# Reading a nanobody interface with SufU

The target is the bacterial zinc-dependent sulfurtransferase SufU.

Target sequence: MSLLDEIYKQTLLQHYKHPQNFGVLPPPVVSTPGVNPACGDQLELHLRLEGGQITQALWQGQGCAISMASASMMTGLIRGKTIPEALDLVAKFKAMIVDGAEPAPELGDLKVLAGVHKLPARVKCATLAWNTLEEALQRGR

Starting nanobody, numbered sequentially rather than by an antibody scheme: QLQLVESGGGLVQAGGSMRLSCAASRNFDYYNVGWHRQAPGKQRELVAKIFWHGAIYADSVKGRFTISRDNTKNTVYLQMNSLKVEDTAVYYCAAESAEDFSEYWGQGTQVTVSS

Here is the predicted structure of the unmutated complex.
Amino acid sequence: MSLLDEIYKQTLLQHYKHPQNFGVLPPPVVSTPGVNPACGDQLELHLRLEGGQITQALWQGQGCAISMASASMMTGLIRGKTIPEALDLVAKFKAMIVDGAEPAPELGDLKVLAGVHKLPARVKCATLAWNTLEEALQRGR
Amino acid sequence: QLQLVESGGGLVQAGGSMRLSCAASRNFDYYNVGWHRQAPGKQRELVAKIFWHGAIYADSVKGRFTISRDNTKNTVYLQMNSLKVEDTAVYYCAAESAEDFSEYWGQGTQVTVSS
Repeated sequence: MSLLDEIYKQTLLQHYKHPQNFGVLPPPVVSTPGVNPACGDQLELHLRLEGGQITQALWQGQGCAISMASASMMTGLIRGKTIPEALDLVAKFKAMIVDGAEPAPELGDLKVLAGVHKLPARVKCATLAWNTLEEALQRGR
Repeated sequence: QLQLVESGGGLVQAGGSMRLSCAASRNFDYYNVGWHRQAPGKQRELVAKIFWHGAIYADSVKGRFTISRDNTKNTVYLQMNSLKVEDTAVYYCAAESAEDFSEYWGQGTQVTVSS
């Protein structure tokens, strides 16, 4: 097992057991549900938007380790981003997972999920949080 | 290899209760475990699934069925209350590793609900 494979498993299990930004925000908040019924992943994304920036991002949910880690890391990455910056990150993340593109540097630690491209049954697990974010940003404009 | 053995199935009258058990051959703390069912001539459907941070249920069983886990016994349970004839099916336990996504299935247990 390569060192990168071990880091991947450790990262997934850490976020699975101890997800970051896990919780709810009091109003005013843009709350958006996300569901992947094929594997039972469910989440709700809570964003506070101020002046076109994401000032806070929390989420709740349950699902496989990939969906949990994706949501956990996404909420950390998008805090402080403008709506256009966050939508650009959505496109870069999806390019990595769906198209197998080299991870953009802006994705940071999310690059550990790049191997999901080779797991067709798990692509929706990885992208659920990001599709939910995209929907939320379109609604909260 | 993870092995899963279901038990607790059988014949029960409508309105009754039954508990299914899924015993794992080793520790499965980092497995997501689900109960599925298949009635004759129908597709297999998810009934309930338990994760580290919660559980989900099919709409048809919400409020009647409860999934739970006892890690000291390496066992997942499905408590089925207020049973209906429509709940008649073979019930399968399935476990998916959170670490490497390996999936394991039991052989199934028959549940028959009579009117």

All structures and effects on binding described here are computed predictions, not laboratory measurements.

## CDR1 beside the target's Tyr16

Problem: The binder's Asn32 rests against the target's Tyr16 and hydrogen-bonds to it. How does changing Asn32 to Phe affect binding?

Solution: It sharply erodes predicted binding, and the starting design remains the current lead. No reliable binding arrangement emerges. Phenylalanine has no side-chain group for that hydrogen bond, and its ring is probably too bulky here.

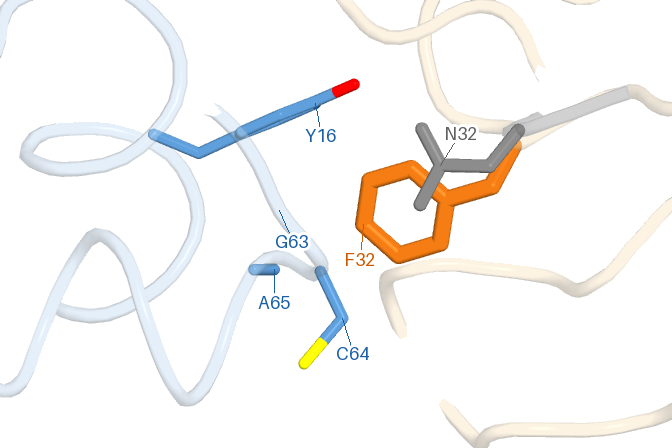
Asn32 to Phe near the target's Tyr16, Cys64 and Ala65, with the old side chain gray, the new one orange and target residues blue. Dashes in these pictures mark polar contacts in a single prediction; the text goes by what most predictions agree on, which may be fewer bonds.

## CDR2 between the target's Gly40 and Lys17

Problem: The binder's Phe51 lies against the target's Gly40, Gln62 and Gly63. What consequence does Phe51 to Ala have?

Solution: Predicted binding becomes weaker, and the binder's placement is uncertain. Glycines leave backbone exposed for a flat ring to cover, and a methyl group likely cannot span that surface.

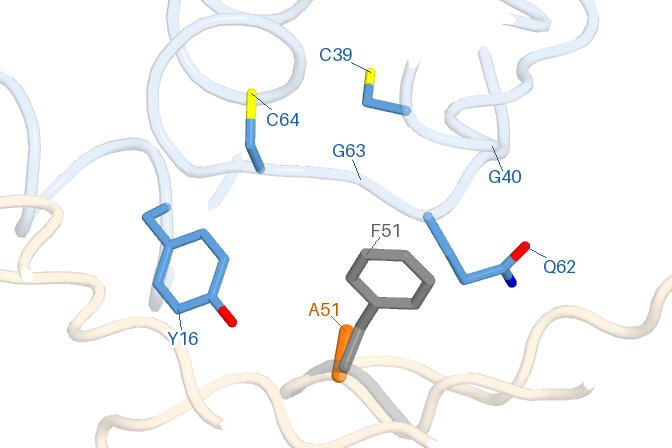
Phe51 to Ala beside the target's Gly40, Gln62 and Gly63.

Problem: The binder's Trp52 touches the target's Tyr16 and Lys17, with a backbone hydrogen bond to Tyr16. Does Trp52 to Tyr render the binder less effective?

Solution: No; it is predicted to be about equally effective, and Trp52 stays. Tyrosine makes the same contacts, suggesting that a smaller aromatic ring suffices.

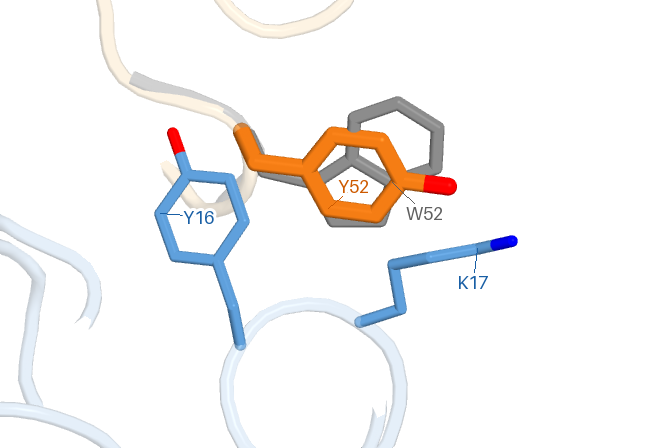
Trp52 to Tyr with the target's Tyr16 and Lys17.

Problem: The binder's Ile56 contacts the target's Gly40 and Gln62. How does Ile56 to Glu change binding?

Solution: It erodes modelled binding, leaving no dependable pose to inspect. A carboxylate is costly to withdraw from water, which may make it a poor substitute for nonpolar packing.

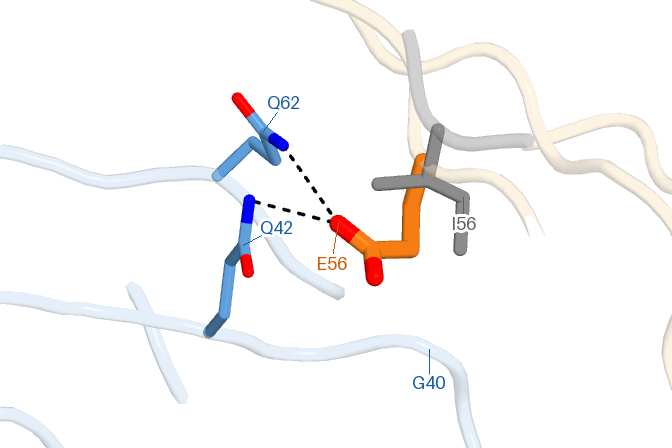
Ile56 to Glu near the target's Gly40, Gln42 and Gln62.

Problem: The binder's Trp52 still leans on the target's Tyr16 and Lys17. What consequence does Trp52 to Met have?

Solution: Essentially none is predicted, so the current lead stands. Methionine preserves the packing and backbone hydrogen bond, although the binder's His53 loses its hydrogen bond to the target's Lys17 backbone. A long nonpolar chain can apparently stand in for a ring.

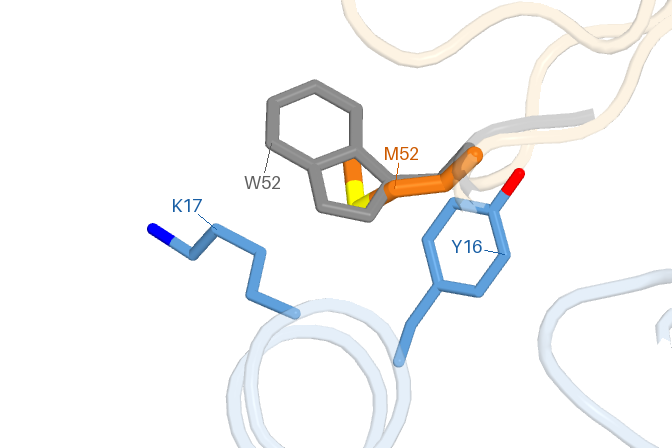
Trp52 to Met with the target's Tyr16 and Lys17.

## Packing and polar contacts in CDR3 and CDR2

Problem: Glu99, in the binder's CDR3, touches Leu13 on a target helix. Does Glu99 to Phe make the binder less effective?

Solution: Yes, it is predicted to be less effective. Phenylalanine seems a natural partner for leucine, but the complex is too uncertain for contacts to explain the result.

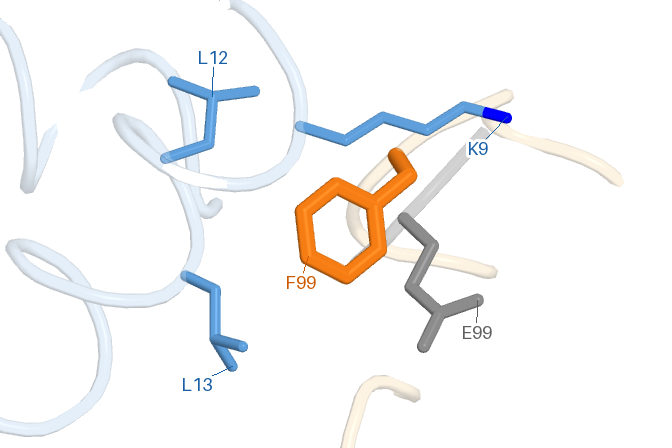
Glu99 to Phe near the target's Lys9, Leu12 and Leu13.

Problem: In CDR2, the binder's Phe51 covers the target's Gly40, Gln62 and Gly63. How does Phe51 to Asn alter binding?

Solution: It erodes computed binding, with no clear placement on the target. A small polar amide probably cannot reproduce the ring's broad contact.

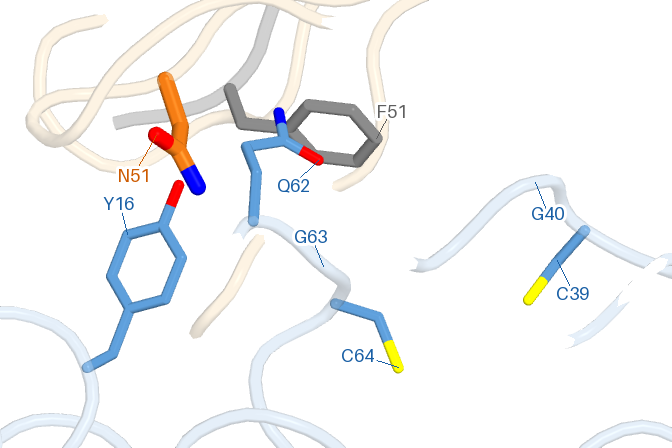
Phe51 to Asn beside the target's Gly40, Gln62 and Gly63.

Problem: Glu96, in the binder's CDR3, forms a salt bridge with the target's Arg122. What follows from Glu96 to Asp?

Solution: Binding is expected to weaken, and the pose becomes doubtful. Aspartate keeps the charge but is one methylene shorter, so reach may matter for this salt bridge.

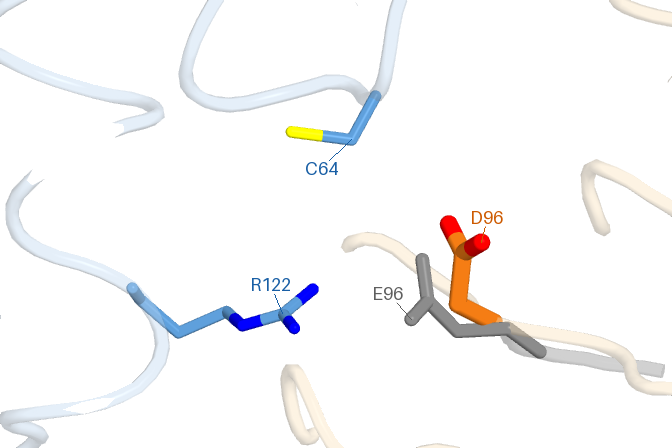
Glu96 to Asp with the target's Cys64 and Arg122.

Problem: The binder's Phe51 presents an aromatic ring to the target's Gly40, Gln62 and Gly63. Does Phe51 to Val render the binder less effective?

Solution: Yes, far less effective in the prediction, which yields no trustworthy arrangement. Being hydrophobic seems insufficient without the ring's size and flatness. The contacts do not reveal why valine fares worse than alanine or asparagine.

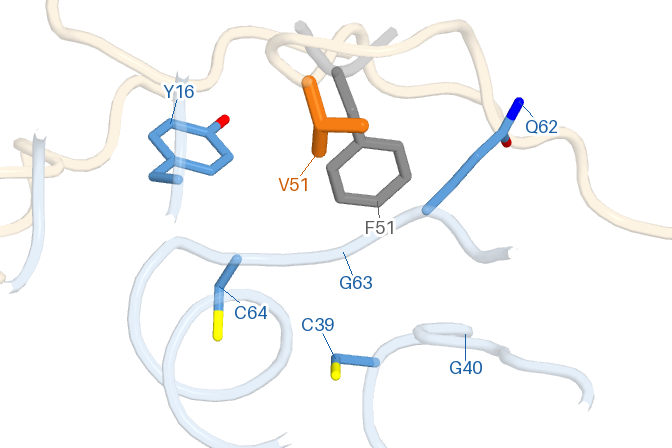
Phe51 to Val beside the target's Gly40, Gln62 and Gly63.

Problem: His53, in the binder's CDR2, hydrogen-bonds to the target's backbone at Tyr16 and Lys17 and nestles against Pro19 and Met68. How does His53 to Glu change binding?

Solution: It erodes predicted binding, and the binder cannot be placed reliably. Histidine can donate hydrogen bonds to backbone carbonyls while its ring packs. A charged glutamate likely fills neither role.

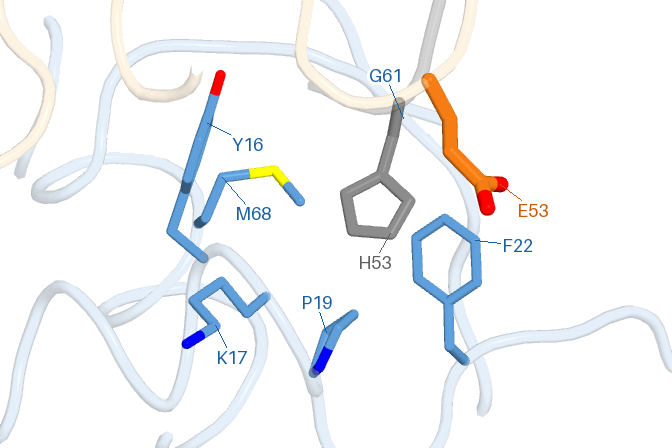
His53 to Glu among the target's Tyr16, Lys17, Pro19 and Met68.

## CDR1 and CDR2 at the target's Tyr16 and Gly40

Problem: The current lead is still the starting design, whose Asn32 touches and hydrogen-bonds to the target's Tyr16. What consequence does Asn32 to Asp have?

Solution: Predicted binding becomes stronger, and this variant becomes the current lead. Asp32 keeps the hydrogen bond but not the packing, while the binder's Phe51 gains contact with the target's Cys64. Similar in size to asparagine, aspartate may be a better acceptor for the tyrosine hydroxyl.

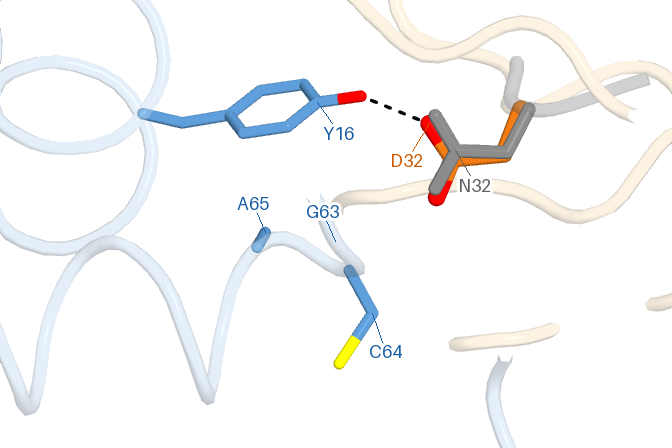
Asn32 to Asp near the target's Tyr16, Cys64 and Ala65.

Problem: With Asp32 in place, the binder's Ile56 sits against the target's Gly40 and Gln62. Does Ile56 to Tyr make the binder less effective?

Solution: No, it is predicted to be more effective, and the replacement is carried forward. Tyr56 keeps contact with the target's Gly40 and trades Gln62 for Pro37. Aromatic rings often pack well against proline, a plausible source of the gain.

Elsewhere, the binder's Asp32 now packs against the target's Tyr16, and its Phe101 shifts from the target's Arg122 to Leu12 and Ala65. The binder's Tyr30 loses contact with the target's Leu13.

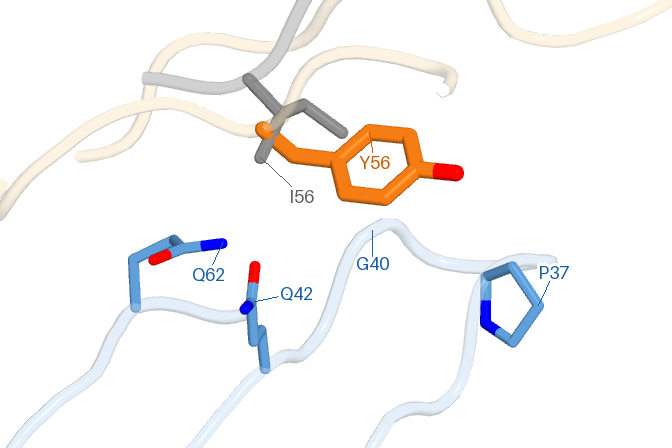
Ile56 to Tyr near the target's Pro37, Gly40 and Gln62.

## Along the target helix bearing Tyr16 and Lys17

Problem: In the current lead, now carrying Asp32 and Tyr56, Trp52 contacts the target's Tyr16 and Lys17. How does Trp52 to Ala affect binding?

Solution: It erodes modelled binding. Ala52 keeps its packing and backbone hydrogen bond with Tyr16 but no longer reaches Lys17, suggesting that this position needs bulk. The binder also loses Tyr30's hydrogen bond to that lysine, while its Tyr56 and Phe101 part from the target's Pro37 and Leu12, respectively.

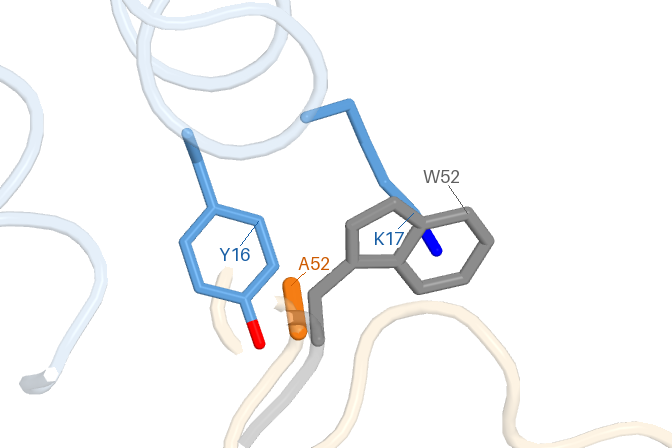
Trp52 to Ala with the target's Tyr16 and Lys17.

Problem: The binder's Trp52 lies against the target's Tyr16 and positively charged Lys17. What consequence does Trp52 to Asp have?

Solution: Computed binding becomes weaker in this trial, so Trp52 stays. Asp52 touches both residues and forms a salt bridge with Lys17, to which the binder's Asp29 adds a backbone hydrogen bond.

However, the binder gives up position 52's backbone hydrogen bond and Asp32's packing with the target's Tyr16. Its Tyr30 also loses the bond to the target's Lys17, and its Phe101 leaves the target's Ala65. The new charge pair apparently cannot offset these losses and the missing nonpolar bulk.

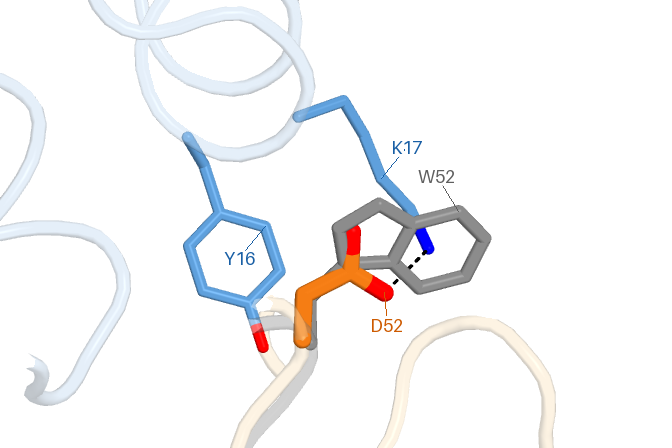
Trp52 to Asp with the target's Tyr16 and Lys17.

Problem: Ala98, in the binder's CDR3, touches the target's Tyr16. Does Ala98 to Tyr render the binder less effective?

Solution: No, the prediction rates it more effective, making it the current lead. Tyr98 spreads over the target's Leu13, Tyr16 and Lys17, and the binder's Glu99 gains a salt bridge with the target's Lys9. These gains probably outweigh the costs: the binder's Tyr30 loses its hydrogen bond and packing with Lys17, and its Asp32 stops packing against Tyr16.

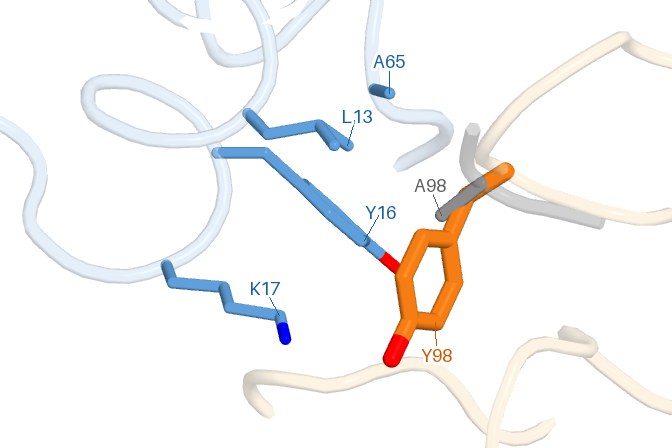
Ala98 to Tyr beside the target's Leu13, Tyr16 and Lys17.

## The whole interface

The best design overall combines Asn32 to Asp, Ile56 to Tyr and Ala98 to Tyr. It is predicted to bind far better than the start, with a confidently modelled interface.

Final sequence: QLQLVESGGGLVQAGGSMRLSCAASRNFDYYDVGWHRQAPGKQRELVAKIFWHGAYYADSVKGRFTISRDNTKNTVYLQMNSLKVEDTAVYYCAAESYEDFSEYWGQGTQVTVSS

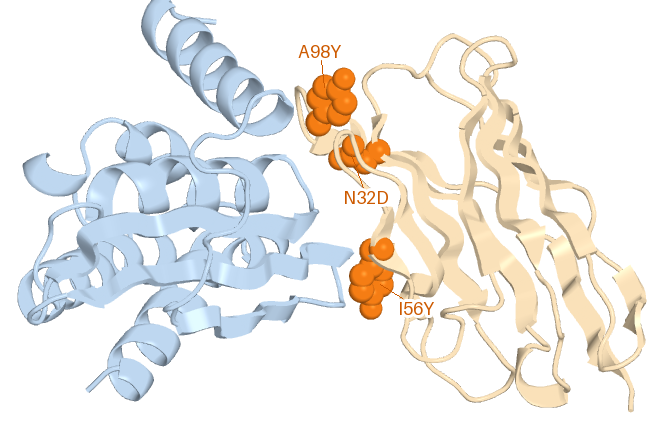
The final complex, with the target pale blue, the binder pale orange and the side chains that differ from the start as orange spheres.

The predictions favor a binder that surrounds the target's Tyr16 with a small hydrogen-bond acceptor, Asp32, a broad ring, Tyr98, and a backbone-bonding His53. Binder position 52 suits a sizeable, largely nonpolar side chain, with Trp, Tyr and Met faring similarly.

Around the target's Gly40, they favor the binder's aromatic Phe51 and Tyr56. In CDR3, they favor keeping Glu96 and Glu99, which pair with the target's Arg122 and Lys9. The binder's Phe101 contacts the target's Ile66, though no trial tests alternatives.

The predictions argue against a bulky ring at binder position 32, smaller side chains at 51, Ala or Asp at 52, Glu at 53 or 56, a shorter acid at 96, and Phe at 99.